Side-chain changes in a nanobody against a TldD/E domain protein

The target is a metalloprotease TldD/E N-terminal domain-containing protein, or possibly one domain of it: MRESPVSAARTAIGDHLRSLVYFTANGHDQIYLRSDLERGADVDRSAENERLGFPSMAAYGDSELGDYRFTVRAFSRGYVVRVIAGDRGAFATTDEMPISEFEEVATAIEKVLEEAR

The starting binder is a nanobody of 121 residues: EVQLVESGGGVVQPGGSLRLSCAASGFTVSSHIMSWVRQAPGKGPEWVSSILSVGGITLYADSVKGRFTISRDNSKNTLYLQMNSLRPEDTALYYCARDFAPGSSDREDYSSQGTLVTVSS

The predicted pose of the binder on its target:
């Protein structure tokens, strides 16, 4: 039985996942919030800043590094992991976690973007 | 005052279809995440589907994906759930909700009545 994309992200990221936010250039929706957090946690300023990723993606067109995959922002108590695909984006906020796990987090976010059509 | 009133339930044979409606007042449906949640007899609430405010993007529980379609009509401020290929395990009381996050057991607002869907031979 296939999981919902939100459930898949929760399973892949585990207890470190704080929130998951879907966004476009015009707005955002928080689509997951860990039960111990207050509504709106991690969202207002982060979503506004992450929408700035759309214009910056155009700047990296045709990069010799290859195609864009994901962005990580590190903070003293956690991380933002963001994926942008075309005109849609999503980011996860996490507690402290090993940097080695960020590709798996990004893959879970990519699945959310693919399933949330 | 926020109100959500759902309707459209009934008795249907396996493989049949039903369309549920949820009329909203006191807020604009398109400005919020809206969800359908169901509760089968003797079980806890199960999230079924949500429609996001951003872009009208839809999400579904795996158990209903491909069979159910959530939608909204902003001119009528109404949320819908089209249920096709119904199975006996879809039998439940269905509620609509203004949700803060899809798949959450926490709800911002939901109707207190629900609309009963019974799938039986």
């Amino acid at each position: 039985m296939r999981e919902s994309p939100v459930s898949a992200a929760r399973t892949a990221i585990g207890d470190h996942l704080r929130s998951l936010v879907y966004f476009t250039a015009n707005g955002h929706d928080q689509i997951y919030l860990r039960s111990d957090l207050e509504r709106g946690a991690d969202v207002d300023r982060s979503a506004e800043n992450e929408r700035l990723g759309f214009p910056s993606m155009a700047a990296y067109g045709d990069s010799e590094l290859g195609d864009y995959r994901f962005t990580v922002r590190a903070f003293s108590r956690g991380y933002v992991v963001r994926v942008i695909a075309g005109d849609r984006g999503a980011f996860a906020t996490t507690d402290e976690m090993p940097i080695s796990e960020f590709e798996e987090v990004a893959t879970a976010i990519e699945k959310v973007l693919e399933e949330a059509r | 005052e926020v109100q959500l009133v759902e309707s459209g339930g009934g008795v249907v044979q396996p493989g049949g279809s039903l369309r549920l409606s949820c009329a909203a007042s006191g807020f604009t449906v398109s400005s919020h995440i809206m969800s359908w949640v169901r509760q089968a007899p003797g079980k806890g609430p199960e999230w079924v589907s949500s429609i996001l405010s951003v872009g009208g993007i839809t999400l579904y529980a795996d158990s209903v994906k491909g069979r159910f379609t959530i939608s909204r009509d902003n001119s009528k401020n109404t949320l819908y759930l089209q249920m096709n290929s119904l199975r006996p395990e879809d039998t439940a009381l269905y509620y609509c909700a203004r949700d803060f996050a899809p798949g959450s057991s926490d709800r911002e607002d939901y109707s207190s009545q629900g609309t009963l869907v019974t799938v039986s031979s």

The site centres on target strands bearing Tyr22, Thr24 and Gly27 to Tyr32, met by binder residues 52 to 54, 57, 101 and 102. Nearby, the binder also touches target Glu3 to Pro5, Glu115 and Ala116. Numbering is sequential along each chain and follows no antibody scheme. All structures and binding effects here are computed rather than measured, and may be mistaken.

The p.Ser53Phe variant is predicted to be a far worse binder than the running best, the starting design. Binder Ser53 hydrogen-bonds to target Asp29 through both backbone and side chain. The variant cannot be placed reliably, but a phenyl ring is probably too bulky here.

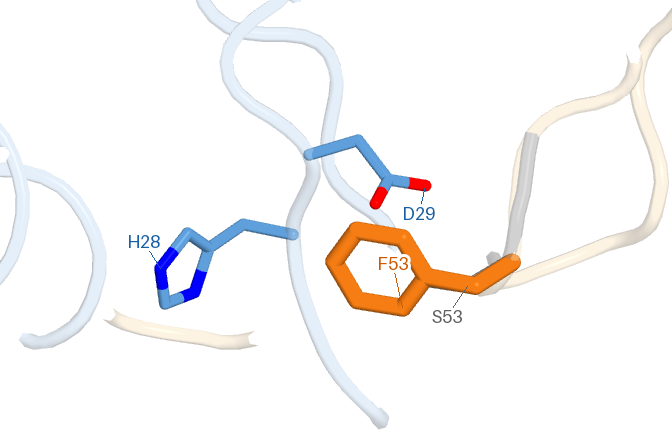
The p.Ser53Phe variant laid onto the earlier pose, with the old side chain gray, the new one orange and target His28 and Asp29 blue. In every panel, a dashed line is a polar contact in that particular model; the text goes by what most predictions agree on, which may be fewer bonds.

Following p.Val54Thr, the nanobody is predicted to bind much more weakly. Binder Val54 nestles against target Tyr22, Thr24, Gly27, His28 and Asp29, and its backbone bonds to Asp29. Threonine has nearly the same shape yet gives no dependable pose, suggesting that this patch disfavors a hydroxyl in place of a methyl.

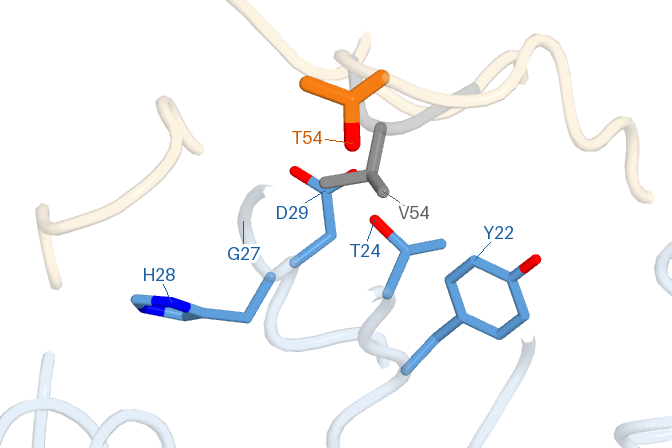
The p.Val54Thr variant on the earlier pose, beside target Tyr22, Thr24 and Asp29.

If p.Ile33Trp + p.Val54Glu were made, binding would be expected to suffer severely. Binder Ile33 only grazes target Asp29 and Gln30, and the new contacts are uncertain. Glutamate at 54 may repel target Asp29 and tryptophan may crowd it, but their effects cannot be separated.

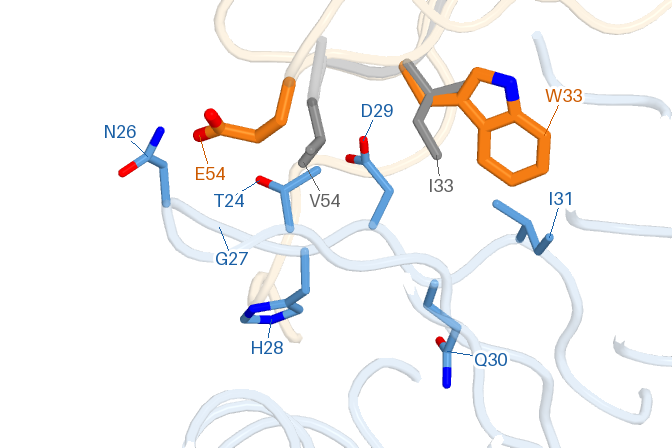
The p.Ile33Trp + p.Val54Glu variant on the earlier pose, with target Thr24 and Asn26 to Ile31.

The binder is altered by p.Ser31Asp + p.Leu59Phe. Its predicted grip tightens. Binder Leu59 touches target Pro5 and Ala116, while the larger phenylalanine also reaches Val112 and Glu115. Elsewhere, binder Trp47 gains target Glu3 and binder Ala101 loses target Tyr32. Position 31 makes no lasting contact in either form, so the ring's broader packing is the likelier cause, though unproven. Both mutations are carried forward.

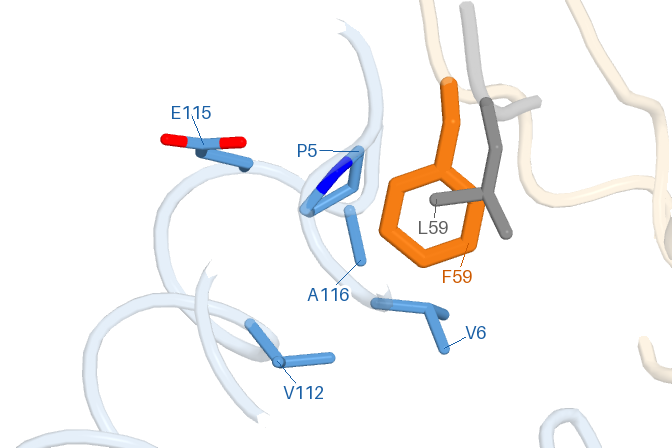
The p.Leu59Phe mutation amid target Pro5, Val112, Glu115 and Ala116.

Applied to this new running best, p.Val54Lys yields a much looser binder in the prediction. No reliable pose emerges. A long, charged lysine presumably cannot reproduce valine's compact fit against target Tyr22 and Thr24.

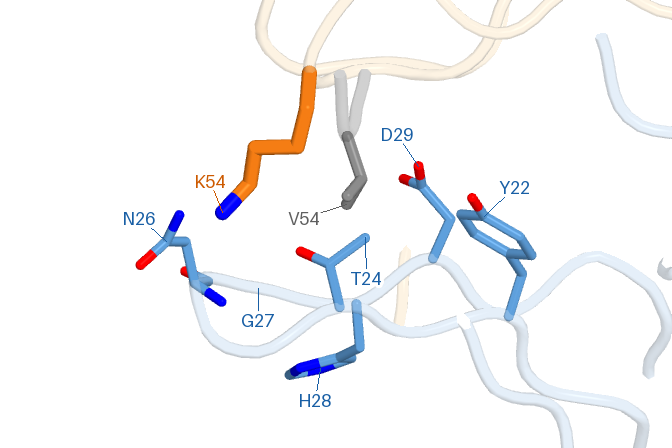
The p.Val54Lys variant on the earlier pose, near target Tyr22, Thr24 and Asp29.

The p.Val54Asn + p.Asp106Tyr variant looks, as modelled, like a far worse binder than the running best. It makes position 54 polar and removes the charge that binder Asp106 uses in a salt bridge with target Arg39. With its placement unresolved, either change could be responsible.

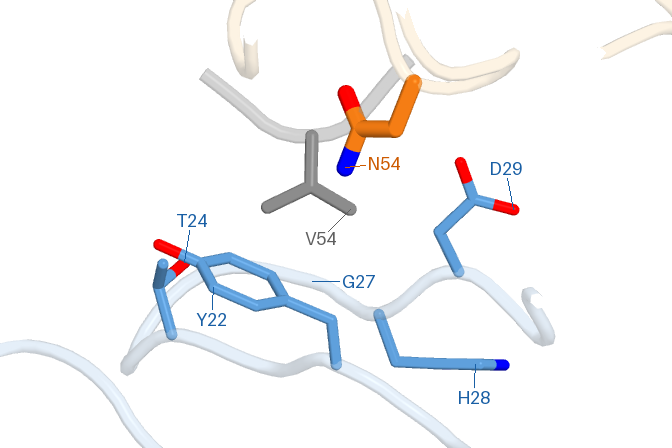
The p.Val54Asn mutation with target Tyr22, Thr24 and Gly27 to Asp29.

Following p.Ser53Arg + p.Ile57Met, computed binding is weaker. In the running best, Ser53 bonds to target Asp29, and Ile57 rests on target Tyr22, Ala116 and Arg117. This design has no trustworthy pose. Arginine could in principle pair with Asp29 but may be too long, while flexible methionine may pack less neatly than isoleucine.

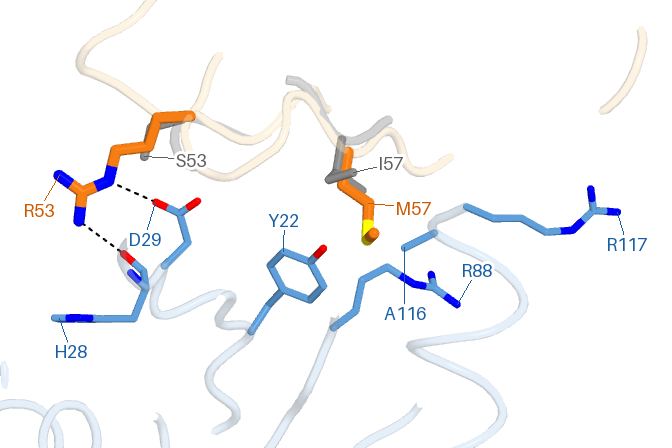
The p.Ser53Arg + p.Ile57Met mutations with target Tyr22, Asp29, Ala116 and Arg117.

If p.Leu52Asp + p.Gly103Leu were made, predicted binding would be badly compromised. Binder Leu52 lies against target Tyr22, Asp29 and Ile31, while binder Gly103 brushes target Arg10, Tyr32 and Leu33. The new arrangement is unclear, but an acid beside Asp29 and bulk in place of glycine are both plausible liabilities.

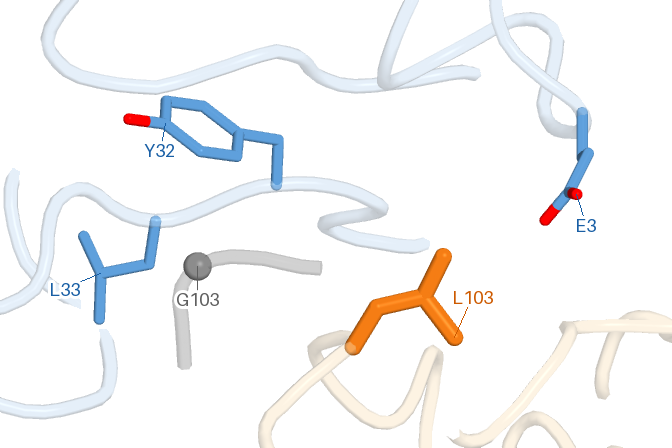
The p.Gly103Leu mutation on the earlier pose, near target Glu3, Tyr32 and Leu33.

The binder is altered by p.Ser53Asn + p.Ile57Trp. Its modelled grip loosens greatly. Both side chains grow, one facing target Asp29 and the other target Tyr22, Ala116 and Arg117. Crowding is a reasonable guess, although there is no firm pose to show it.

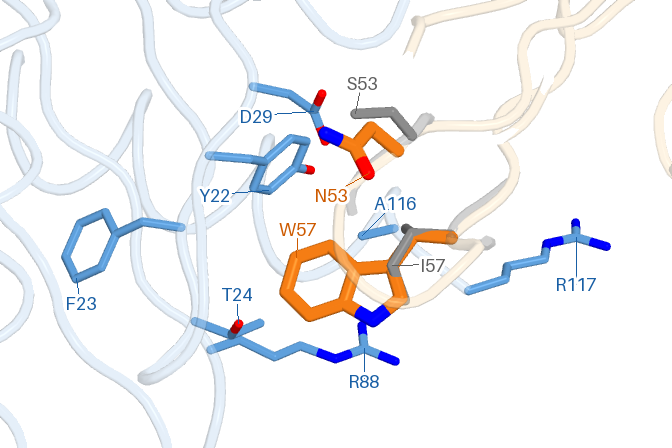
The p.Ser53Asn + p.Ile57Trp mutations with target Tyr22, Asp29, Ala116 and Arg117.

Applied alone, p.Val54Asn is predicted to yield a far looser binder. The pose is again uncertain, and the loss needs no accompanying change at binder position 106. Together with threonine, glutamate and lysine, this suggests that valine's seat on the target strands needs a nonpolar occupant.

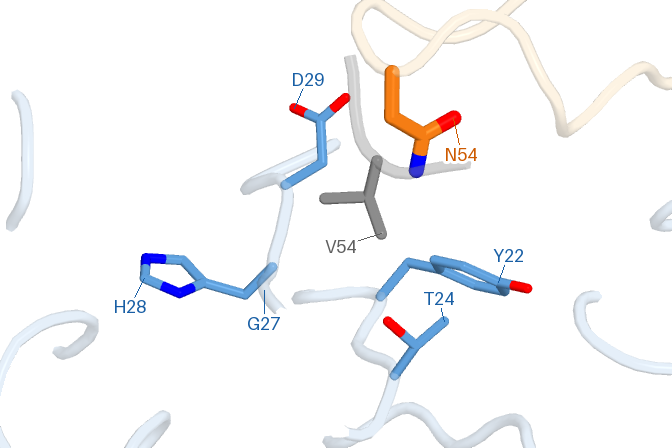
The p.Val54Asn mutation beside target Tyr22, Thr24 and Gly27 to Asp29.

The p.Phe59Ile variant looks like a worse binder than the running best in the prediction. Isoleucine keeps target Pro5 and picks up Ile31, but gives up Val112, Glu115 and Ala116. Binder Trp47 and Ile57 also lose target Ser4 and Arg117, respectively, though binder Ser104 gains a backbone bond to target Leu33. The aromatic ring's reach appears to matter.

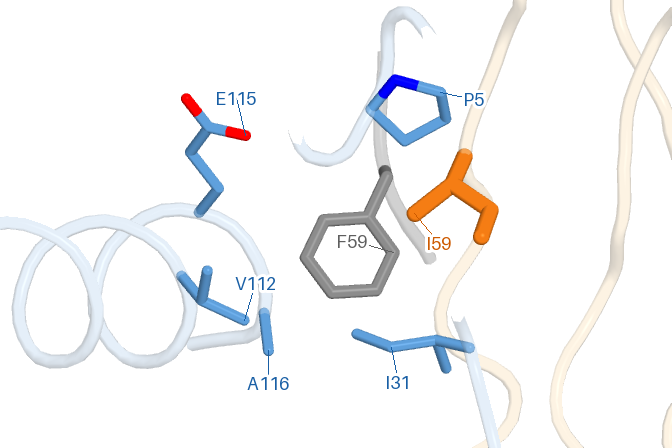
The p.Phe59Ile mutation with target Pro5, Ile31, Val112, Glu115 and Ala116.

Following p.Ser53Asp, the nanobody is expected to bind more weakly. Its placement is unreliable, but the hydroxyl that bonds to target Asp29 becomes a carboxylate that could repel it. Since designs with aromatic, basic and amide replacements also lose, small size may be the shared requirement.

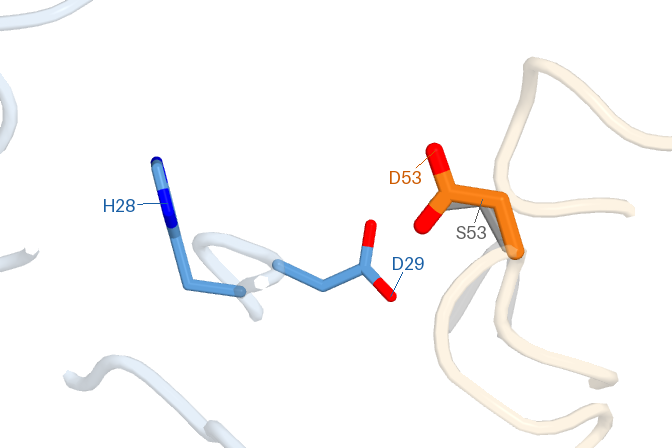
The p.Ser53Asp mutation beside target His28 and Asp29.

If p.Glu108Phe were made, predicted binding would be greatly improved. Neither residue at binder position 108 touches the target consistently, so direct contacts do not explain this. Elsewhere, binder Asp62 gains packing and a backbone hydrogen bond with target Glu3, and binder Phe100 meets target Leu33. The long binding loop may settle differently. This design becomes the running best.

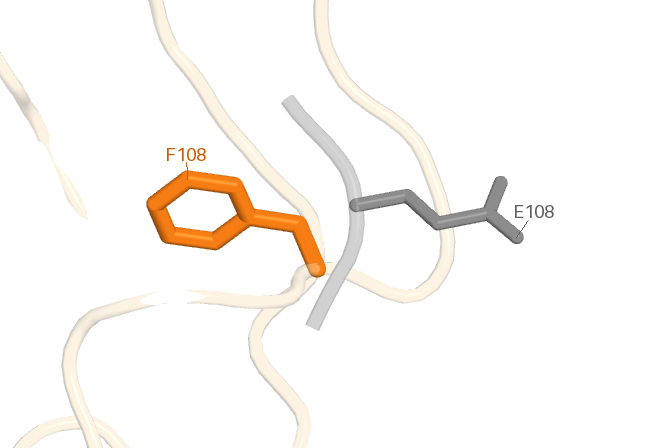
The p.Glu108Phe mutation, with no target residue close enough to draw.

The binder is altered by p.Thr58Lys. Its computed grip stays about as it was. Both residues form the same backbone-to-backbone hydrogen bond with target Arg117, which probably explains why the side chain matters little. Threonine is retained.

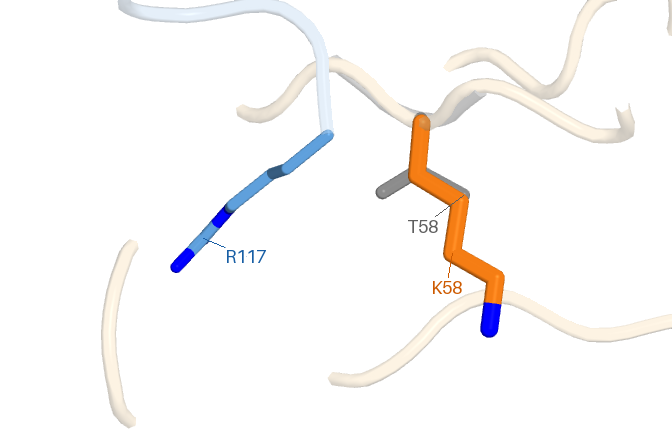
The p.Thr58Lys mutation beside target Arg117.

Applied to the running best, p.Ser104Ile yields a looser binder as modelled. The serine hydroxyl bonds to the backbone of target Leu33, whereas isoleucine leans on target Arg10. Binder Gly103 also loses its backbone bond to target Ile31, and binder Pro102 its contact with target Pro5. The new packing apparently cannot repay these losses.

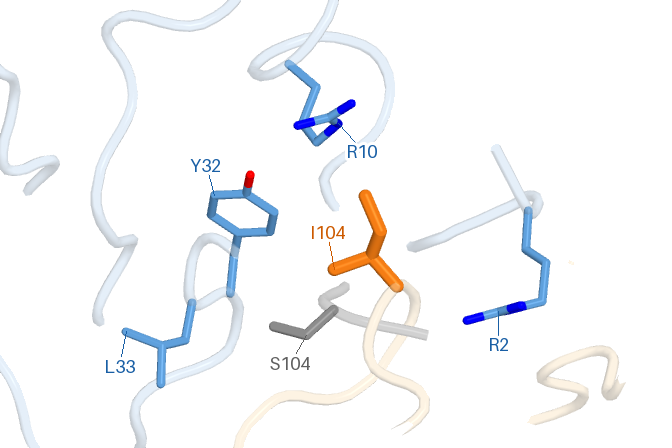
The p.Ser104Ile mutation with target Arg2, Arg10, Tyr32 and Leu33.

The p.Gly55Asp variant is predicted to be a better binder than the running best. Binder Gly55 has no stable contact, and aspartate merely skims target Thr24. Meanwhile, binder Ser53 loses its side-chain bond to target Asp29, and binder Phe59 loses target Val112. The contacts leave the gain unexplained. The mutation is carried forward.

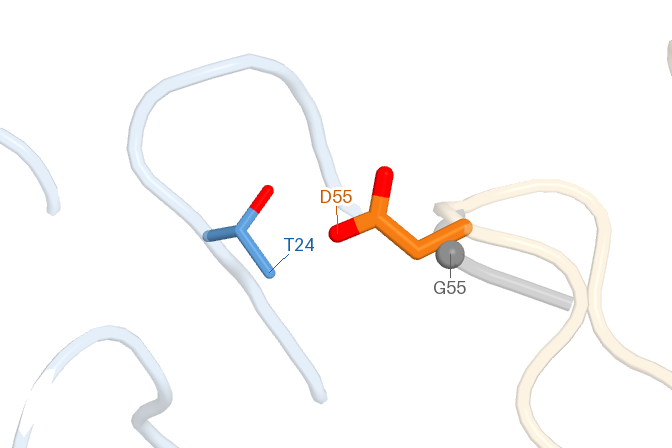
The p.Gly55Asp mutation near target Thr24.

Following p.Pro102Tyr, predicted binding is weaker. Tyrosine preserves proline's contacts with target Pro5 and Ile31 and adds a backbone bond to Ile31, while binder Phe59 regains target Val112. However, binder Phe100 and Arg107 let go of target Leu33, and binder Pro45 of target Arg2. Proline's rigidity may support the surrounding loop, and it is retained.

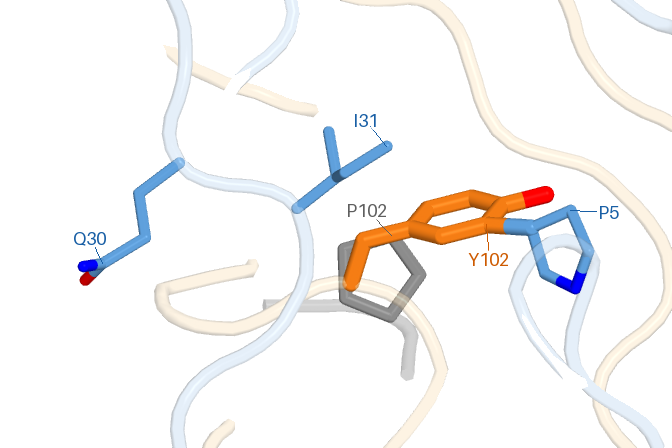
The p.Pro102Tyr mutation with target Pro5, Gln30 and Ile31.

The best design overall carries p.Ser31Asp + p.Gly55Asp + p.Leu59Phe + p.Glu108Phe. It is predicted to bind far better than the start, with a confidently modelled interface.

Its sequence is: EVQLVESGGGVVQPGGSLRLSCAASGFTVSDHIMSWVRQAPGKGPEWVSSILSVDGITFYADSVKGRFTISRDNSKNTLYLQMNSLRPEDTALYYCARDFAPGSSDRFDYSSQGTLVTVSS

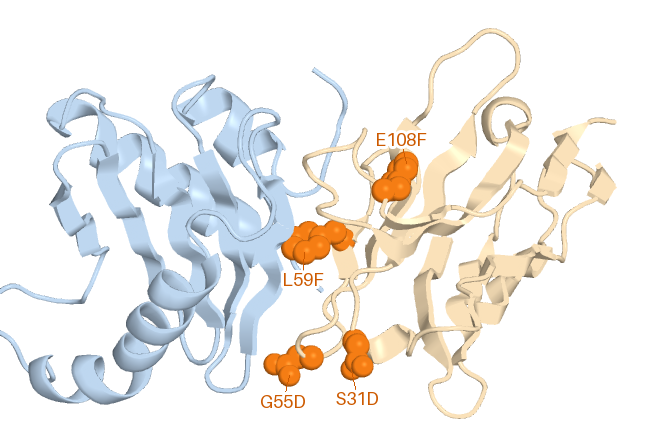
The whole final complex, with the target pale blue, the binder pale orange and side chains that differ from the start as orange spheres.

The predictions favor a close fit around target Tyr22 and Asp29, supplied by nonpolar binder Leu52 and Ile57, small Ser53 and especially compact, nonpolar Val54. The evidence at 52 and 57 is less direct, since they change only in paired mutations. An aromatic ring at binder position 59 suits the patch around target Pro5, Glu115 and Ala116. Along target Ile31 to Leu33, the favored binder loop has rigid Pro102, backbone bonding from Gly103 and a hydroxyl at 104. Binder Phe108 and Asp55 are also favored despite little direct contact, while position 58 accepts threonine or lysine. The predictions argue against polarity or charge at 54, larger residues at 53, isoleucine at 59, and bulky replacements at 102 or 104.